Interviewer: The starting design is a 64-residue minibinder against a HypC/HybG/HupF family hydrogenase formation chaperone from Planctomycetota.

Target: MCLAVPGKVVEVSEDRARVEFNGNVAEVCTALTPGVGRGEWVLIHAGFAITTLDERDALDTWKYLRGVSPSEVQEGVGGDGAT

Starting binder: PSEKERRLEALRKKRNDDLKRIDEVAAEAGDSDEDYIFLKENKDGIKKTLREYFEFLKKKIEAA

Folding the sequences together gives this model.
């Protein structure tokens, strides 16, 4: 099972970015999405931003993820901020 | 072409570009960069995840 989640870029520095998702922040490598900027959405997998997303696609993806398995989505970020 | 067809074509182009970029970045990565070593070892899994995600988006567009 491959888990990938959308996140919104809040800060970019060289080939890394801080990305906010589900009330948390993580650092990801942006080597696969050069030129991504603050306020843009990315799909996060394996510590990388693997593609960029339109805001609509990102929100639709979150809607799907929350409808399918809310606990599974939050497993990597802890419990309190996700419920 | 219809708006749905334009969206599907744009999605296909983005998918192909993103998959190609994964191969190019993995091939160009230096031997000692830990992030790039991880990418080289895991690129097939990353590409699989990306393909599955683009299939999800394609289905949404087709159902619209």
């Amino acid at each position: 099972m491959c888990l990938a989640v959308p996140g919104k870029v809040v800060e970019v520095s060289e080939d890394r970015a801080r990305v906010e998702f589900n009330g948390n922040v993580a650092e990801v490598c942006t080597a696969l999405t050069p030129g991504v900027g603050r306020g843009e959405w990315v799909l996060i997998h394996a510590g990388f931003a693997i593609t960029t997303l339109d805001e609509r696609d990102a929100l639709d993806t979150w809607k799907y993820l929350r409808g399918v398995s809310p606990s599974e989505v939050q497993e990597g970020v802890g419990g309190d901020g996700a419920t | 072409p219809s708006e749905k067809e334009r969206r599907l074509e744009a999605l296909r182009k983005k998918r192909n570009d993103d998959l190609k970029r994964i191969d190019e970045v993995a091939a160009e990565a230096g031997d000692s960069d830990e992030d790039y070593i991880f990418l080289k070892e895991n690129k097939d899994g990353i590409k699989k995840t990306l393909r599955e995600y683009f299939e999800f988006l394609k289905k949404k567009i087709e159902a619209a």

How does it sit?

Designer: Two helices meet the target. The first covers target L32 and hydrogen-bonds to T51 and T52. The second crosses target strand residues H45, F48 and I50 and reaches the helix bearing T61 and Y64. All structures and binding changes here are computed, with none confirmed by measurement.

Interviewer: How would you categorise E24R/K48R/A64Q, at three binder positions without lasting target contact?

Designer: Affinity-enhancing, by prediction, so it becomes the baseline. The new side chains don't engage the target steadily either, leaving the gain unexplained.

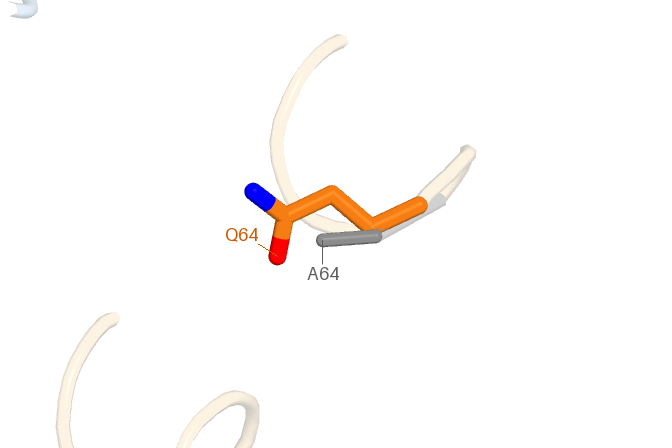
A64Q, with the old side chain gray and the new orange; target residues, blue in other close-ups, are too distant to appear. These views use one predicted model apiece and draw its polar contacts as dashes; the text counts only contacts that most of the models share.

Interviewer: In V25I/Y53F/F56L, the original valine touches target L32, the tyrosine L43, L53 and T61, and the phenylalanine T61 and Y64. Does this mutant bind less well?

Designer: No, about as well in the model, and the baseline stays. Binder F53 keeps its packing but lacks tyrosine's hydrogen bond to target T61, and L56 reaches only target Y64. Binder I25 still meets target L32. New hydrogen bonds from binder K14 and R21 to the target backbone may compensate.

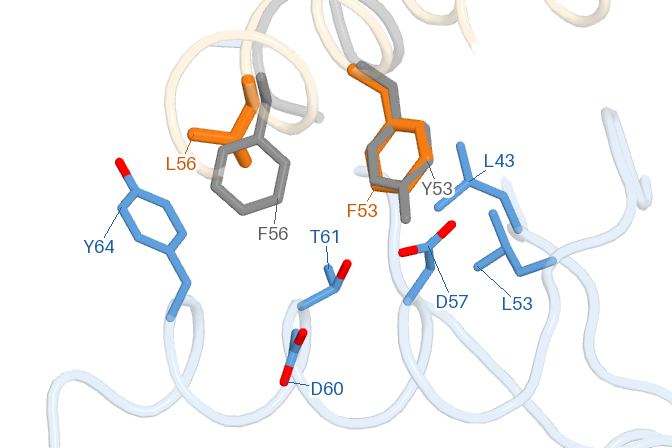
Y53F and F56L beside target L43, L53, T61 and Y64.

Interviewer: Binder I46, on the second helix, rests against target H45 and I50. Does I46F compromise binding?

Designer: No, it's a predicted improvement, and it is kept. The ring retains both contacts and adds target L32, A46 and F48, probably filling a largely hydrophobic patch that isoleucine only partly covers.

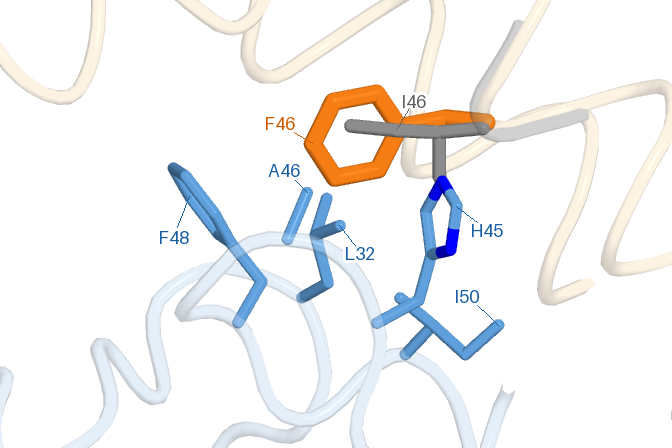
I46F among target L32, H45, A46, F48 and I50.

Interviewer: Where does L39W/E52I/F56L land? Binder L39 lies against target L32 and F48, E52 grazes target M1, and F56 meets target T61 and Y64.

Designer: Below the baseline in predicted affinity. The tryptophan keeps leucine's partners, but the isoleucine has no stable contact, L56 loses target T61, and binder Y36 leaves target A31. Tryptophan may be too bulky here, though its effect isn't isolated.

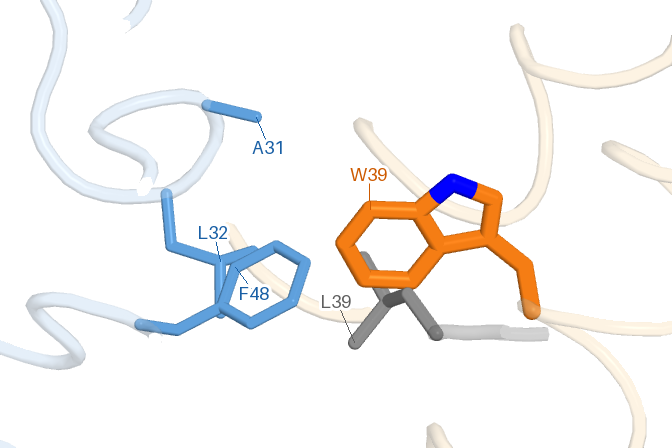
L39W near target A31, L32 and F48, with the old binder laid onto the new pose.

Interviewer: Categorise D18Y/L39D/Q64F. Binder D18 hydrogen-bonds to target T51, L39 covers target L32 and F48, and Q64 brushes target R56.

Designer: Strongly affinity-reducing, as modelled. The binder shifts, and although Y18 touches target T51 and hydrogen-bonds to T52, binder D39 and F64 find no steady partner. Putting a charge where leucine covers hydrophobic residues is a plausible cause.

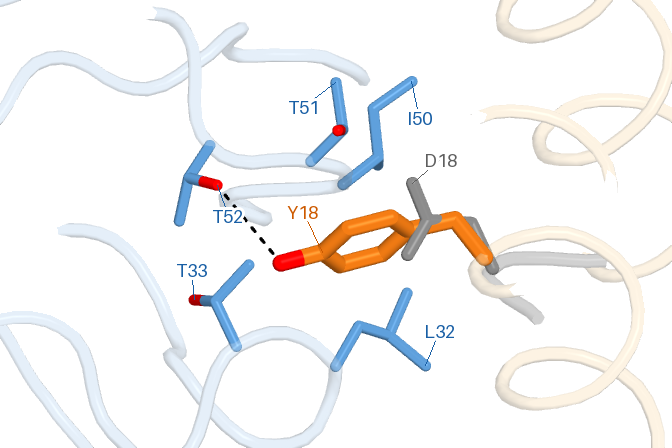
D18Y beside target L32, T51 and T52.

Interviewer: Does I22R/F38A/Y53F bind less well? Binder I22 sits on target L32, F38 skims target A46 and F48, and Y53 supplies that hydrogen bond to target T61.

Designer: Yes, far less well by prediction, with no reliable placement to read contacts from. Since Y53F is tolerated in an earlier combination, I suspect the charge introduced beside target L32, the loss of the binder's F38 ring, or both.

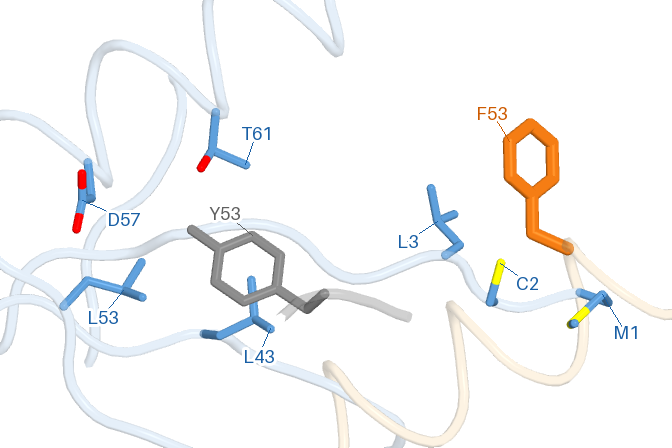
Y53F laid onto the earlier pose, near target L43, L53 and T61.

Interviewer: Does R21F/F46A/F56Y compromise binding? Binder R21 lies along target L32 and P34, F46 fills the patch around target F48, and F56 meets target T61 and Y64.

Designer: Yes, the computed loss is large. Binder F21 keeps the same partners and Y56 retains only target Y64. The alanine gives up all the ring's packing, making just a backbone hydrogen bond to target H45. That vacancy probably matters most, given the gain from I46F alone.

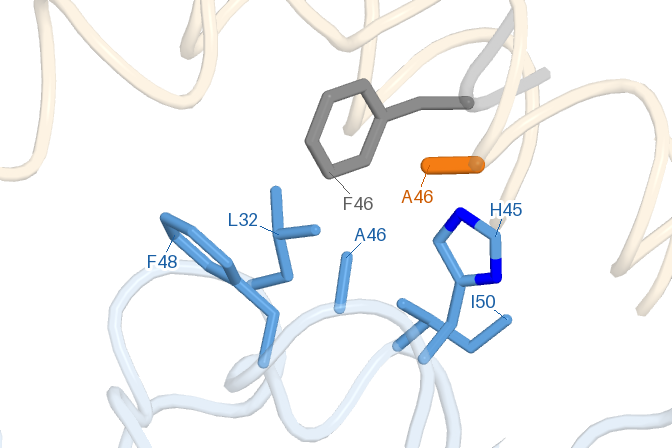
F46A facing target L32, H45, A46, F48 and I50.

Interviewer: Where does R21D land, changing only that arginine over target L32 and P34?

Designer: Below the baseline, according to the prediction. Aspartate loses target P34 and hardly reaches L32, which also loses contact with binder F46. Arginine's long carbon chain seems to provide packing that a short carboxylate cannot.

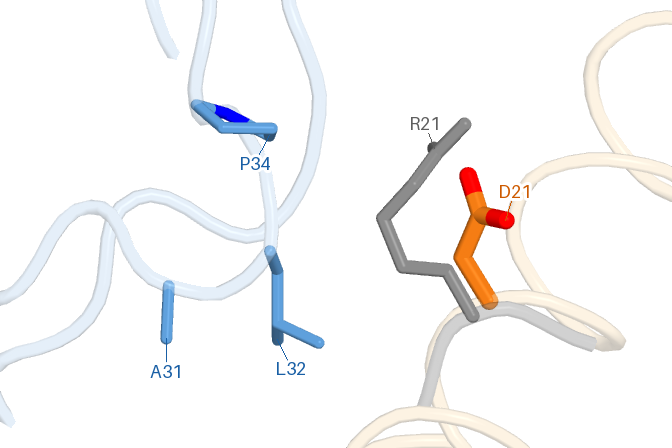
R21D beside target A31, L32 and P34.

Interviewer: Binder L50 nestles against target I50 and T51. Which category fits L50Y?

Designer: Affinity-reducing, in the model. Tyrosine touches target I50 and hydrogen-bonds to its backbone, but stops packing against T51. The new bond apparently doesn't repay the loss of leucine's fit.

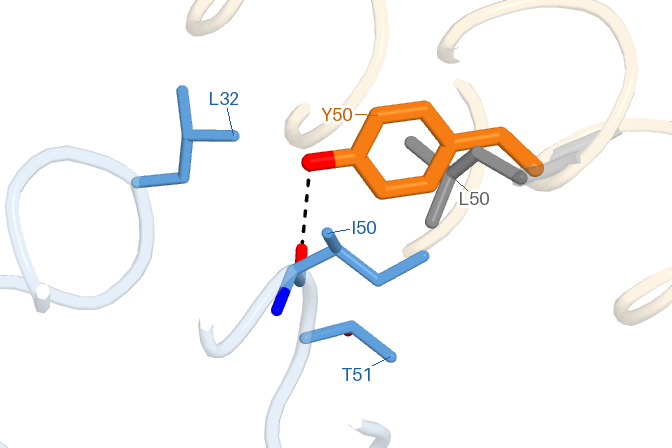
L50Y near target L32, I50 and T51.

Interviewer: Binder F54 only grazes target T51. Does F54Y bind less well?

Designer: No, it is expected to bind about as well, and isn't kept. The tyrosine hydrogen-bonds to target T51, while binder K14 rearranges its own bonds. The hydroxyl may simply trade water for a similar partner.

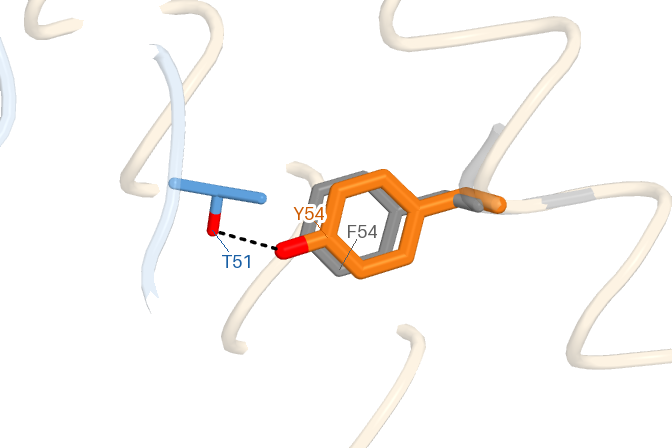
F54Y beside target T51.

Interviewer: Binder K43 has no persistent partner on the target. Does K43R compromise binding?

Designer: No, its predicted affinity matches the baseline, which stands. Arginine finds no partner either and preserves the charge, so the interface presumably sees little difference.

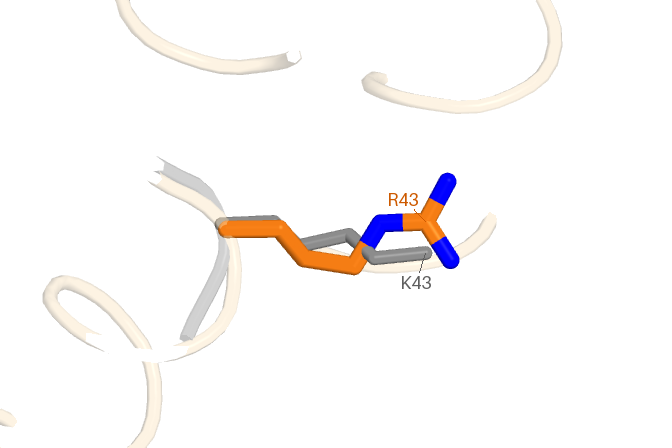
K43R, with no target residue near enough to draw.

Interviewer: Where does D18W/Y36L/G45A land? Binder D18 hydrogen-bonds to target T51, Y36 bonds to target D15 and covers A31, and G45 brushes target H45.

Designer: On par in predicted binding, so it isn't adopted. Tryptophan spreads over target L32, T33, I50, T51 and T52, still hydrogen-bonding to T51. Leucine loses the bond to target D15 and most contact with A31, while alanine still only skims H45. Gains and losses may cancel.

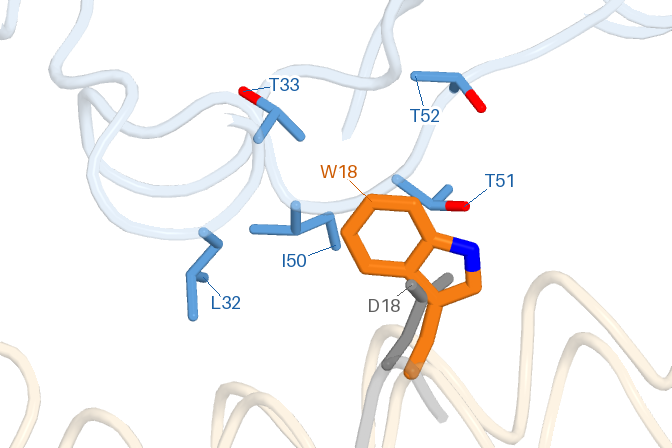
D18W against target L32, T33, I50, T51 and T52.

Interviewer: Categorise F46M/R48T/L50Q. Binder F46 and L50 both press on target I50 and its neighbours, while binder R48 has no regular contact.

Designer: Strongly affinity-reducing by prediction, and no dependable bound arrangement emerges. Exchanging the ring for a flexible chain while making the nearby leucine polar probably undermines the hydrophobic centre.

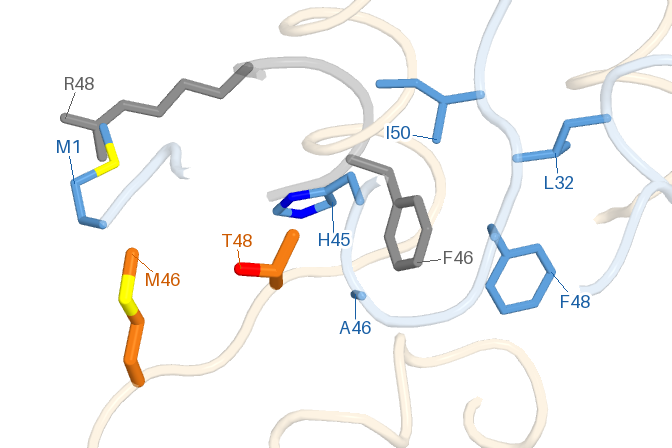
F46M and R48T laid onto the earlier pose, near target H45, F48 and I50.

Interviewer: R48L/L50F changes that same free arginine and the leucine on target I50 and T51. Does it bind less well?

Designer: Yes, predicted binding is far weaker, and the placement is again uncertain. Together with L50Y, this suggests that rings fit poorly at binder position 50, although R48L could contribute.

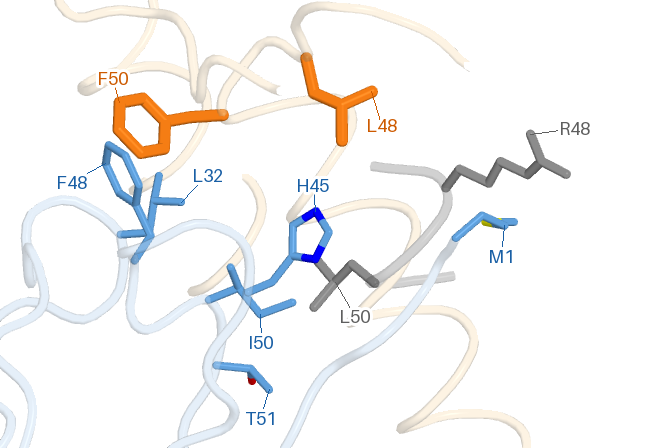
L50F and R48L laid onto the earlier pose, near target L32, I50 and T51.

Interviewer: In the baseline, binder D35 lightly touches target C29 and F48, and G45 just reaches target H45. Does D35F/G45D compromise binding?

Designer: No, it's a computed improvement and becomes the baseline. The phenylalanine settles against target R16, C29, G47 and F48, and the aspartate hydrogen-bonds to target H45. Binder D33 also gains a salt bridge to target R16. Both added packing and polar pairing may help, but their shares can't be separated.

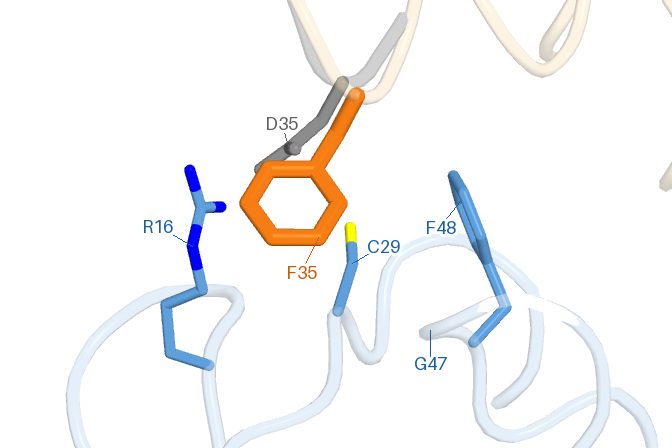
D35F among target R16, C29, G47 and F48.

Interviewer: Where does F56L/L57F land? Binder F56 now touches target M1, T61 and Y64, and L57 meets target D57.

Designer: Below the baseline, as predicted. Binder F57 adds target L53, but L56 keeps only target Y64. That smaller footprint may hurt, though F56L also appears in a neutral mutant, so the new ring could be responsible.

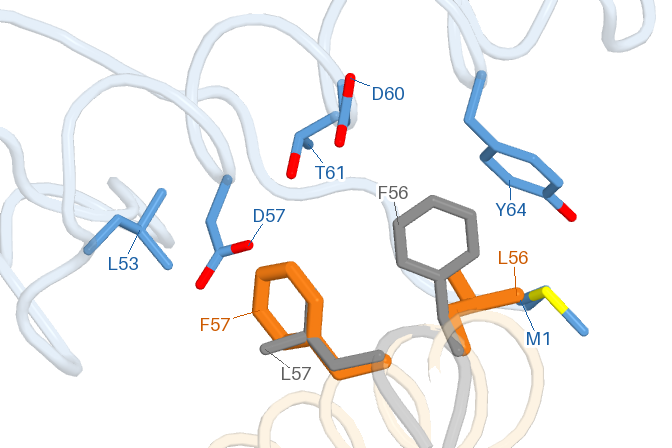
F56L and L57F near target M1, L53, D57, T61 and Y64.

Interviewer: Which design is best overall?

Designer: The one carrying E24R/D35F/G45D/I46F/K48R/A64Q. Its predicted binding is far better than the starting design's, and its interface is modelled with confidence.

Final binder: PSEKERRLEALRKKRNDDLKRIDRVAAEAGDSDEFYIFLKENKDDFKRTLREYFEFLKKKIEAQ

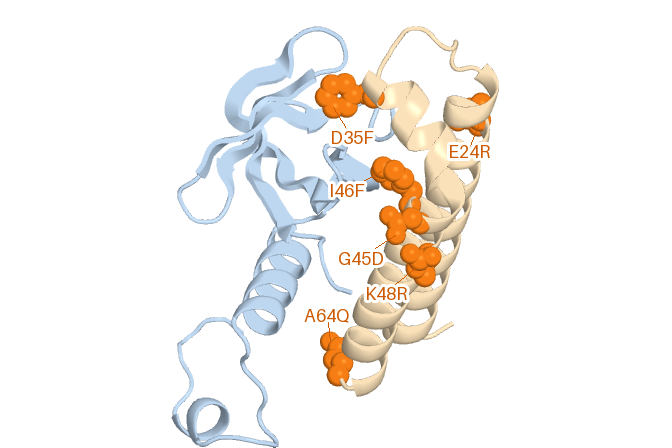
The final complex, with the target pale blue, the binder pale orange and side chains changed from the start as orange spheres.

Interviewer: What does this target want from a binder?

Designer: The predictions favor well-fitted hydrophobic cover over target L32, F48 and I50: phenylalanine at binder position 46, leucines at 39 and 50, and a long side chain such as arginine at 21, with I22 alongside. They also favor binder F35 and D45 as a pair, facing target C29 and H45 respectively. Binder Y53 and F56 cover the target helix, though neither is tested alone.

They disfavor a short acid at binder position 21 and tyrosine at 50. With less certainty, because the substitutions come in groups, they also argue against shrinking 46, phenylalanine or glutamine at 50, charge at 22 or 39, and extra bulk at 39. An added hydrogen bond alone does not ensure a predicted gain, so preserve the packing first.